# Filling a Greasy Groove with a Charged Rim: A Minibinder Against an HPt Domain

The target is an HPt domain-containing protein from a Marinilabiliales bacterium; the sequence used may be one domain of it. HPt domains typically relay phosphoryl groups in bacterial signalling.

Target sequence: MDRQTKIVDLTYLKSMSEGNDELIKEMIDIFKKQIPEFLTEMNSFYEQGKFESLGALAHKAKSSVYIMGMSDLAAKLKDFELLAKKGEKQETYPNYIKEFEKSCAAAIDELDQLFS

The binder is an 81-residue helical minibinder, and it serves as the first reference.

Starting binder sequence: MLEELEKEVESLLKLFEEEEAKEKSEIRKKIIKLLKEIKKNKENAEEKARKALLYAIMAGVDKAEYFKLMKLVKVAKILSQ

The predicted pose of the binder on its target:
Amino acid sequence: MDRQTKIVDLTYLKSMSEGNDELIKEMIDIFKKQIPEFLTEMNSFYEQGKFESLGALAHKAKSSVYIMGMSDLAAKLKDFELLAKKGEKQETYPNYIKEFEKSCAAAIDELDQLFS
Amino acid sequence: MLEELEKEVESLLKLFEEEEAKEKSEIRKKIIKLLKEIKKNKENAEEKARKALLYAIMAGVDKAEYFKLMKLVKVAKILSQ
């Protein structure tokens, strides 16, 4: 019985790749490599006060998690993008980054179990 | 449809090569490579266009680039019949 909330949904990726397993695995590998880079850059832009750049990065992160079917996280990243581009509610940015990190770590664990 | 495919590929190449010159990107280089392959050989153009679109989404391209790639996929699909 699966009692855990599924984090990823590969329906879109499978449809766009027409079931090409090699392409699906490549896109997943790209996603896994992107996450630590996103986190490093998000923290750097936040520390430097480069909020416009932080918003642009949240936009890129949103696109990547969207391909993995992470709709809830994508919606949160959309909110984060819009706030950061305006420089508004800056005290909330660390929590957005933390939620991104936690959700992506869970997603990677799930993907590893599916494609180990 | 072949003429339209070639026109869209050239337009996309111009856009992505200009962006690569401004900011290096490994994933944008993959997109450029696929577009050049379609330009050179139309075999499997739809598959290559779909792959380029997936890379572009992962790269976070703007709406203009996204829609042009969507159009490329549609044109390539019609051509492959």
């Amino acid at each position: 019985m699966d009692r855990q909330t599924k984090i990823v949904d590969l329906t879109y990726l499978k449809s766009m790749s027409e079931g090409n397993d090699e392409l699906i695995k490549e896109m997943i590998d790209i996603f896994k490599k992107q996450i630590p880079e996103f986190l490093t850059e998000m923290n750097s832009f936040y520390e430097q006060g480069k909020f416009e750049s932080l918003g642009a990065l949240a936009h890129k992160a949103k696109s990547s998690v969207y391909i993995m079917g992470m709709s809830d996280l994508a919606a949160k990243l959309k909110d984060f993008e819009l706030l950061a581009k305006k420089g508004e509610k800056q005290e909330t940015y660390p929590n957005y980054i933390k939620e991104f990190e936690k959700s992506c770590a869970a997603a990677i664990d799930e993907l590893d179990q599916l494609f180990s | 449809m072949l003429e339209e495919l070639e026109k869209e590929v050239e337009s996309l190449l111009k856009l992505f090569e200009e962006e690569e010159a401004k900011e290096k990107s490994e994933i944008r280089k993959k997109i450029i490579k696929l577009l050049k392959e379609i330009k050179k050989n139309k075999e499997n153009a739809e598959e290559k266009a779909r792959k380029a679109l997936l890379y572009a989404i992962m790269a976070g391209v703007d709406k203009a680039e996204y829609f042009k790639l969507m159009k490329l996929v549609k044109v390539a699909k019609i051509l492959s019949q």

The site poses a mixed chemical problem. Helices of the target present a hydrophobic surface built from L13, M16, L23, M27, I30, F31 and I67, while charged and polar groups, among them E18, E26, Q34 and K60, lie around it. A binder must bury nonpolar side chains without leaving charges stranded, and must answer the acids with suitable partners. Most of the starting contacts come from the binder's helix 3, with help from helix 2.

All structures here are modelled, and whether a change strengthens, weakens or preserves binding is likewise a computed judgement, not a measurement.

## 1. L54→F

This mutant makes one change, in the middle of the binder's helix 3. Its predicted affinity decreases sharply, so the reference stays as it is. In the reference, L54 sits among the target's L13, M16, L23 and M27. F54 keeps all four and adds S17 and I67, so the loss is not one of contact number. Phenylalanine is larger and more rigid than leucine, and probably fits this enclosed spot poorly. The binder's K30 also loses its salt bridge with target E26.

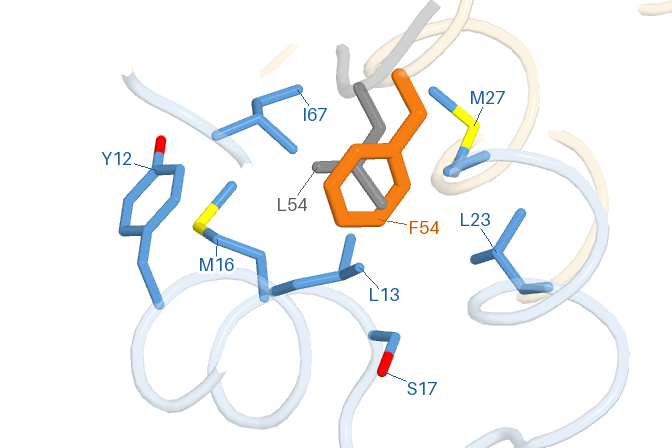
The L54→F change among target residues L13, M16, S17, L23, M27 and I67, with the old side chain gray, the new one orange and the target blue. Only one of the repeated predictions is pictured each time, with dashes for its possible hydrogen bonds; the text goes by what most predictions agree on, which may be fewer bonds.

## 2. R50→Q, L54→M and M58→Q

Three changes fall along helix 3, and together they are predicted to be strongly deleterious; none is kept. In the reference, R50 forms a salt bridge with target E18, L54 fills the pocket just described, and M58 lies against I30, F31, S64 and I67 while its backbone hydrogen-bonds to Q34. The mutant has no dependable modelled pose, so its new contacts cannot be read. Glutamine lacks arginine's charge at 50 and is more polar than methionine at 58, and either could plausibly hurt, but the changes are not separated.

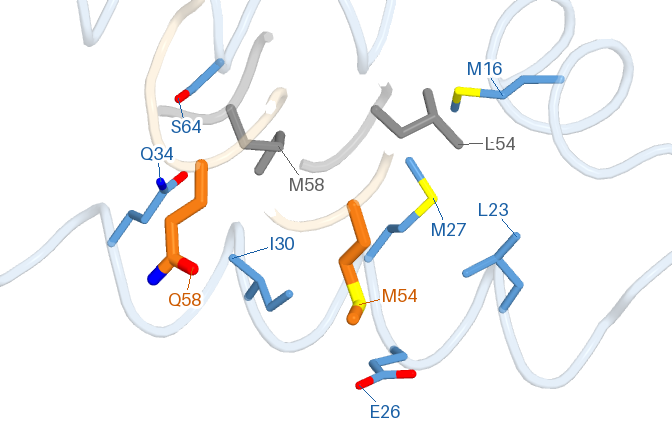
The L54→M and M58→Q changes near target residues M16, L23, M27, I30, Q34 and S64.

## 3. E8→F, L54→K and M58→E

One change is on helix 1, where E8 has no lasting contact with the target; the other two are on helix 3. Computed binding goes down by a large margin, and the reference is unchanged. L54 and M58 both sit on nonpolar target surface, and the mutant places a charge at each position. Burying charge there is a likely cost, though the share owed to each change is unknown. Again, the model offers no trustworthy pose.

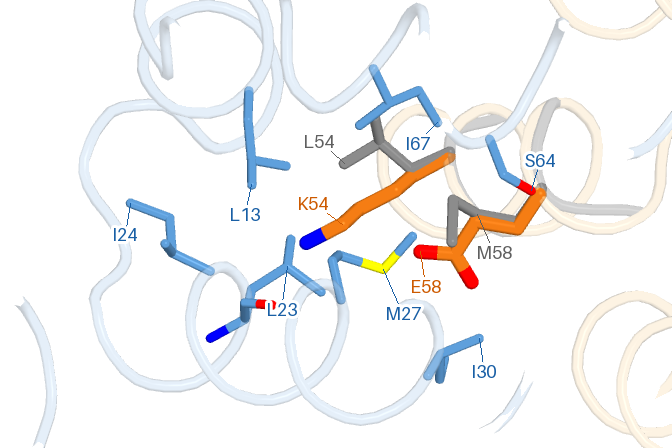
The L54→K and M58→E changes, laid onto the earlier design's pose, near target residues L13, L23, M27, I30, S64 and I67.

## 4. R50→T

Here a single change shortens a side chain on helix 3. The result is a predicted loss, plain but not extreme, and R50 stays. Arginine rests on target E18 and pairs with its charge. T50 loses that salt bridge and makes only slight contact with M16. Because nothing else changes, the loss belongs to this position, and the missing positive charge opposite E18 is the probable reason.

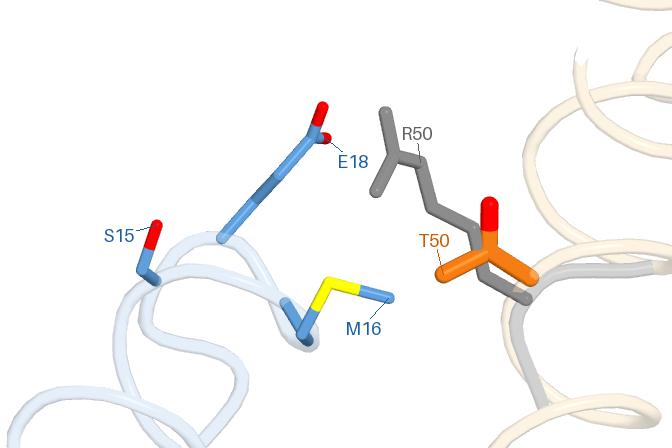
The R50→T change beside target residues S15, M16 and E18.

## 5. I27→L

This mutant swaps one nonpolar side chain for its isomer on helix 2. The change is predicted to be beneficial, and L27 is carried forward into a new reference. Both side chains lie against target I30, and no other contact is seen to shift. The contacts therefore do not explain the gain; a slightly better fit of the leucine shape is possible, but unproven.

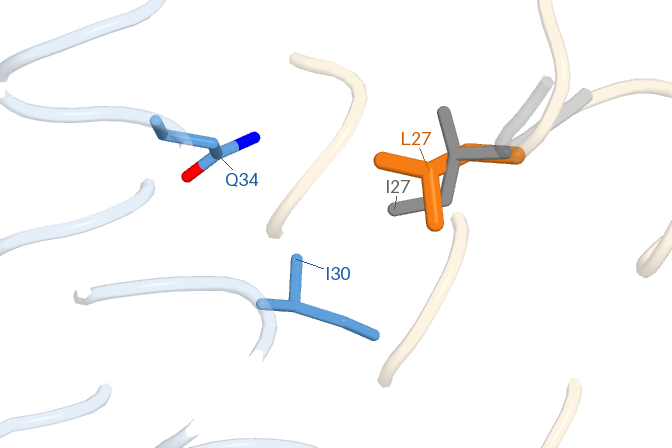
The I27→L change facing target residues I30 and Q34.

## 6. L53→E

A nonpolar residue on helix 3 becomes acidic. Predicted affinity decreases, and L53 is retained. Both L53 and E53 touch target M16, but the binder's neighbouring R50 gives up its own contact with that methionine. A charged carboxylate is a poor partner for a thioether side chain, which likely accounts for the loss.

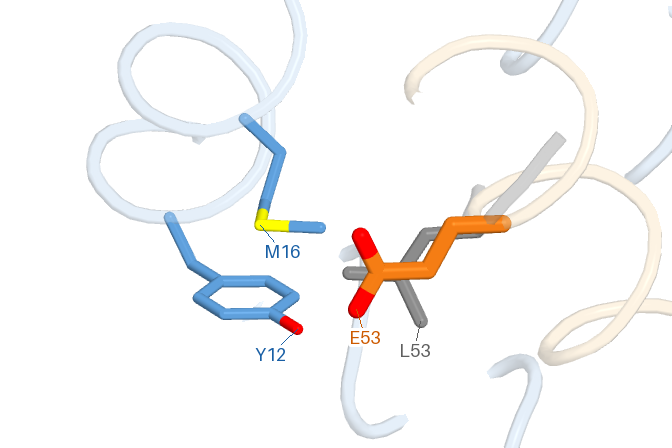
The L53→E change next to target residues Y12 and M16.

## 7. E43→K, I57→T and M58→F

The first change is in a loop that makes no steady contact with the target; the others are on helix 3. Together they are predicted to be neutral, so the reference is kept. T57 holds on to S63 and I67 but releases Y12. F58 keeps the neighbours of M58, adds M27 and Q34, and preserves the backbone hydrogen bond to Q34. Elsewhere, the binder's L54 loses target L23. These gains and losses may offset one another.

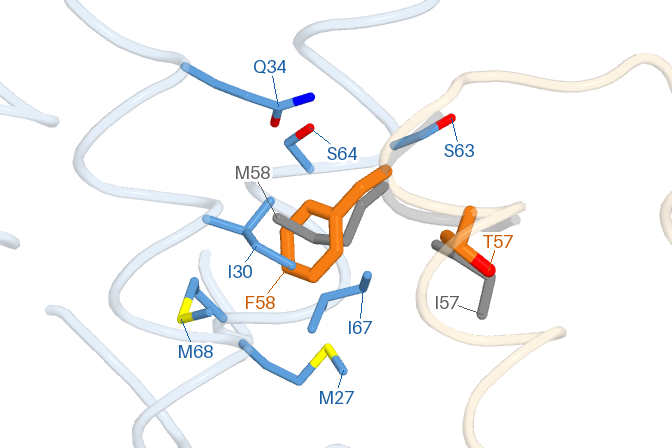
The I57→T and M58→F changes near target residues M27, I30, Q34, S63, S64, I67 and M68.

## 8. L54→K, M58→E and M70→F

Two changes are on helix 3 and one is on helix 4, where M70 has no steady target contact. A severe predicted loss follows, and all three are dropped. As in mutant 3, charges replace the nonpolar side chains that face the L13–M27 pocket and the I30–I67 surface, and no reliable pose emerges. The likeliest problem is again charge placed against a greasy surface, although M70→F is not tested separately.

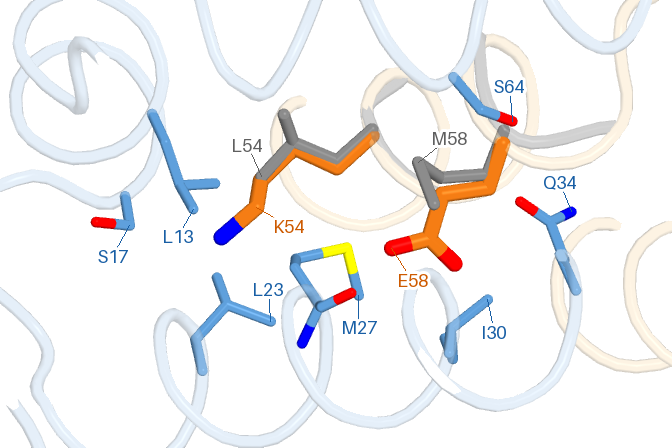
The L54→K and M58→E changes, laid onto the earlier design's pose, near target residues L13, S17, L23, M27, I30, Q34 and S64.

## 9. R50→D, L53→M and M58→Q

All three changes are on helix 3. Computed binding drops steeply, and the reference stands. The binder settles in a different pose. D50 exchanges the salt bridge with target E18 for a hydrogen bond to N20, M53 moves from M16 to M27, and Q58 keeps only I30 of its former partners. Putting an acid where arginine met E18 reverses a favorable charge pairing, a plausible contributor to the shift, but the three effects cannot be untangled.

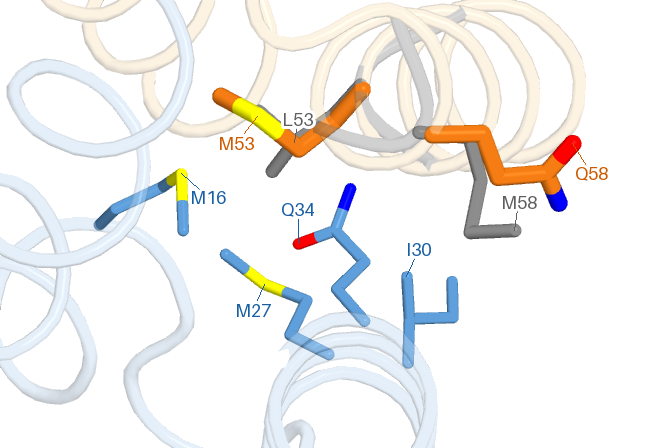
The L53→M and M58→Q changes, with the old binder laid onto the new pose, near target residues M16, M27, I30 and Q34.

## 10. I31→A, I57→T and M58→F

The pair on helix 3 from mutant 7 returns, now joined by a change on helix 2. This set is predicted to be beneficial, and all three changes enter the reference. T57 again gives up Y12 while keeping S63 and I67, and F58 again adds M27 to its nonpolar neighbours and keeps the backbone bond to Q34. The binder's Y66 gains a hydrogen bond to target Y12. Position 31 touches no target residue before or after, so the contacts do not show why this set fares better than mutant 7.

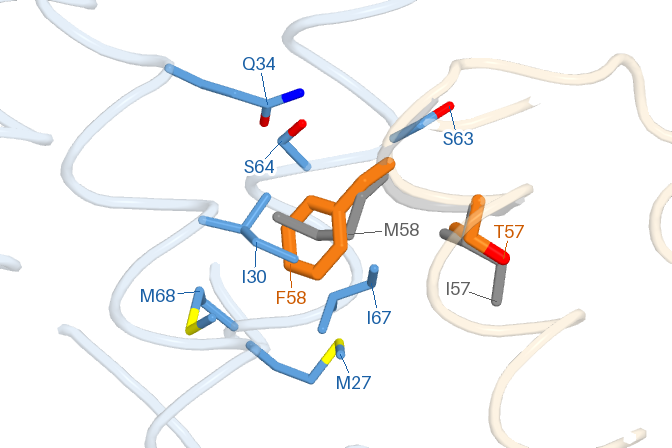
The I57→T and M58→F changes near target residues M27, I30, Q34, S63, S64, I67 and M68.

## 11. L27→A, K51→R and L53→A

One change is on helix 2 and two are on helix 3. Predicted affinity goes down, and the reference is untouched. A27 no longer reaches target I30, and A53 only grazes M16, whereas R51 stays on L23 much as K51 does. The binder's K30 gains a salt bridge with E26, yet Y66 loses its bond to Y12. Trimming two nonpolar side chains leaves less buried surface, a likely cause, but the trio is not dissected.

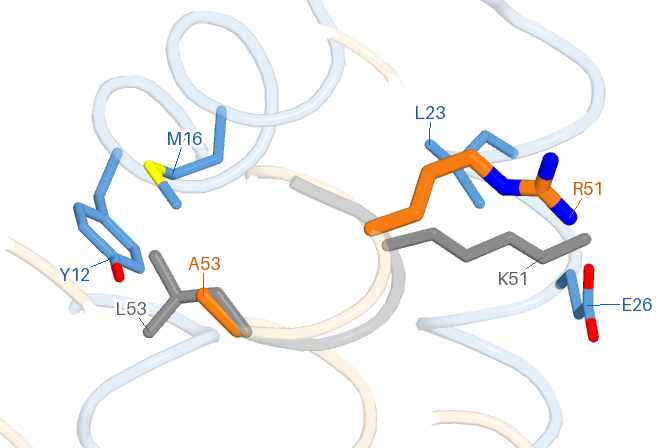
The K51→R and L53→A changes near target residues Y12, M16, L23 and E26.

## 12. K51→R, L54→I and Y66→W

Two changes on helix 3 accompany one on helix 4. The combination is predicted to be deleterious, and none of it is adopted. R51 stays on target L23 and adds a salt bridge with E26, while the binder's K77 gains one with E18. Against this, I54 loses L13 and M16, and W66 drops the hydrogen bond that Y66 makes to Y12. The new charge pairs evidently do not compensate in the model; weaker filling of the pocket at 54 may be why.

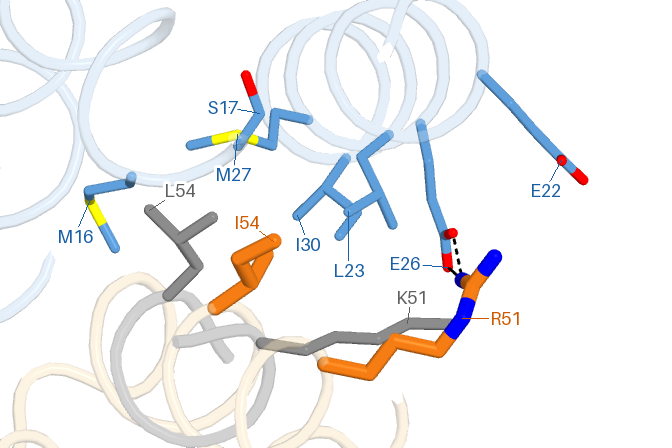
The K51→R and L54→I changes near target residues M16, L23, E26, M27 and I30.

## 13. R50→Y, L54→D and D62→G

Two changes are on helix 3, and the third is in the loop that follows, where D62 just brushes target H59. A large predicted loss results, and the reference remains. The set removes the positive charge facing E18 and places an acid in the pocket formed by L13, M16 and M27. No dependable pose is found. The buried negative charge is a strong suspect, though not an isolated one.

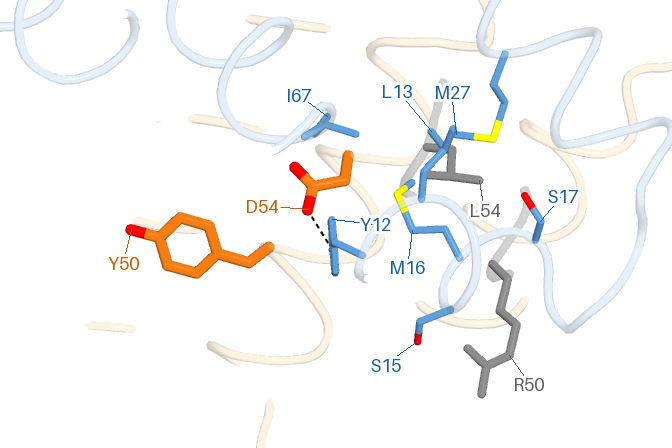
The R50→Y and L54→D changes near target residues Y12, L13, S15, M16, S17, M27 and I67.

## 14. E23→M, R50→V and K51→L

The changes cover one loop position and two neighbours on helix 3. Computed binding goes down, and all three are set aside. M23 cannot form the salt bridge that the binder's E23 makes with target K60, and V50 keeps M16 but loses the one with E18. L51 still rests on L23. Losing two charge pairs at once is a reasonable explanation, without saying which matters more.

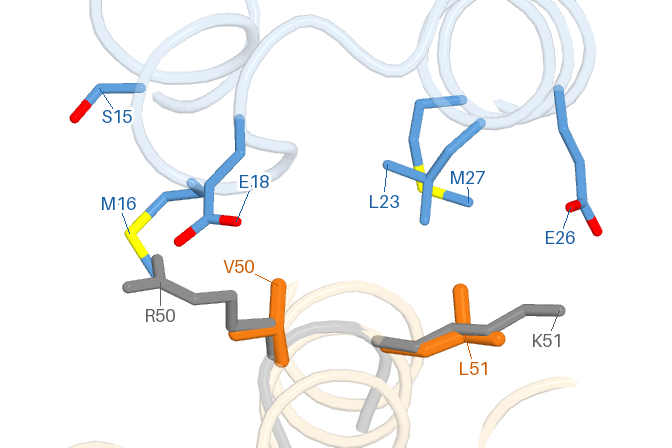
The R50→V and K51→L changes near target residues S15, M16, E18, L23, E26 and M27.

## 15. R50→W, F58→M and A59→Q

Three changes on helix 3 include a return to the original residue at 58. Predicted affinity falls heavily, and F58 stays in the reference. W50 keeps target M16 but not the salt bridge with E18. M58 touches the same five residues as F58, yet loses the backbone hydrogen bond to Q34. Q59, like A59, only skims K60. The lost charge pair at 50 probably contributes, but the set does not isolate it.

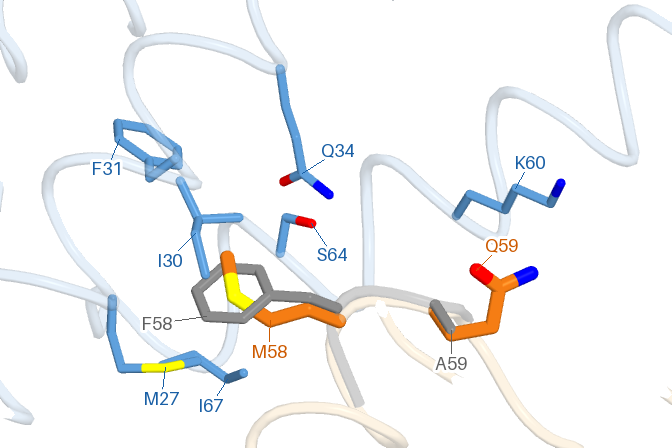
The F58→M and A59→Q changes near target residues M27, I30, F31, Q34, K60, S64 and I67.

## 16. E46→N, L53→F and K63→E

Two changes are on helix 3 and one is on helix 4. Together they bring a predicted gain, and all three are carried forward. E46 sits close to target E18, like charge facing like; N46 removes that repulsion and hydrogen-bonds to E18. F53 keeps M16 and adds Y12, and the binder's V73 now reaches M16 too. Position 63 has no steady contact in either version. Relief of repulsion and a broader aromatic contact both fit the gain, but their shares are unknown.

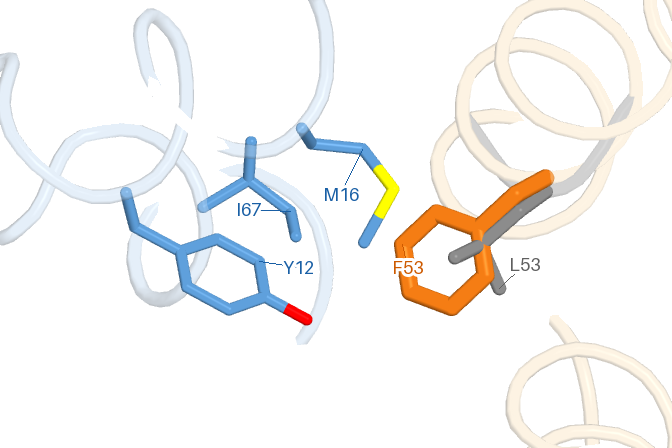
The L53→F change near target residues Y12, M16 and I67.

## 17. L54→H

A single change returns to the centre of helix 3. It is predicted to be strongly deleterious, and L54 stays. H54 keeps target M16, L23 and M27 and gains a hydrogen bond to S17, but loses L13. The binder's R50 also loses its contact with M16. A polar ring is probably a poor match for this largely nonpolar pocket, and the new hydrogen bond does not make up for it.

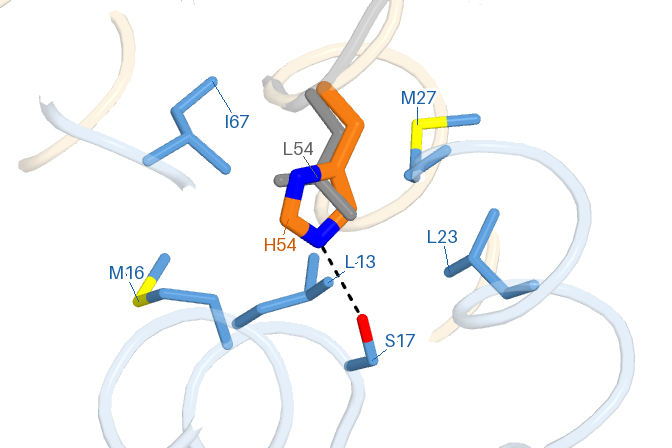
The L54→H change near target residues L13, M16, S17, L23, M27 and I67.

## The best design

The overall best is the reference set by mutant 16. It carries I27→L, I31→A, E46→N, L53→F, I57→T, M58→F and K63→E, and its computed binding is far better than that of the starting design.

Final binder sequence: MLEELEKEVESLLKLFEEEEAKEKSELRKKAIKLLKEIKKNKENANEKARKAFLYATFAGVDEAEYFKLMKLVKVAKILSQ

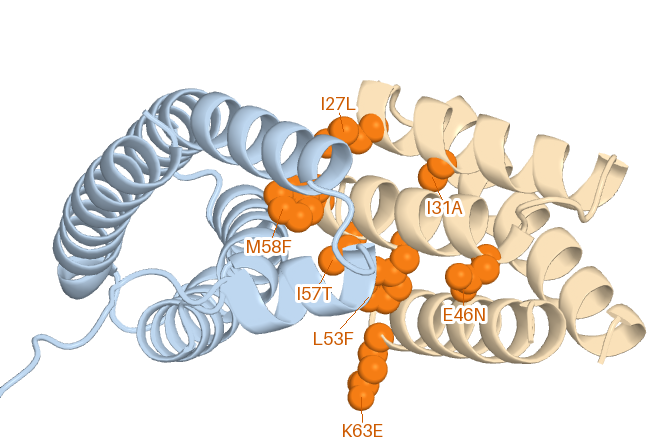
The whole final complex, with the target pale blue, the binder pale orange and the side chains that differ from the start shown as orange spheres.

## What this target wants from a binder

The predictions favor a nonpolar core on helix 3. Position 54 is the most demanding: leucine suits the pocket of L13, M16, L23 and M27, and phenylalanine and histidine each fail there alone. Methionine, isoleucine, lysine and aspartate appear only in losing combinations, which agrees with a preference for leucine without proving it.

Position 58 favors a large nonpolar side chain against M27, F31 and I67. Phenylalanine is part of the best design, while glutamine and glutamate occur only in losing sets. Position 53 should also be nonpolar: glutamate alone is harmful, and phenylalanine arrives with a gain it shares with other changes. At position 27, leucine beats isoleucine in a direct comparison.

Around this core, charge needs to be matched. Arginine at 50 answers E18; threonine alone is worse, and every other replacement tried sits in a losing set. Asparagine at 46 avoids an acid facing E18, though its benefit is not isolated. The binder's E23 with K60, K30 with E26 and K77 with E18 complete the modelled charge pairs, and Y66 offers a hydrogen bond to Y12. Lysine at 51 remains unsettled, because its replacements were never tested alone.

What the predictions advise against is charge in the nonpolar pocket, an acid near E18, and judging a change by its number of contacts: F54 touches more of the target than L54 and still fares far worse.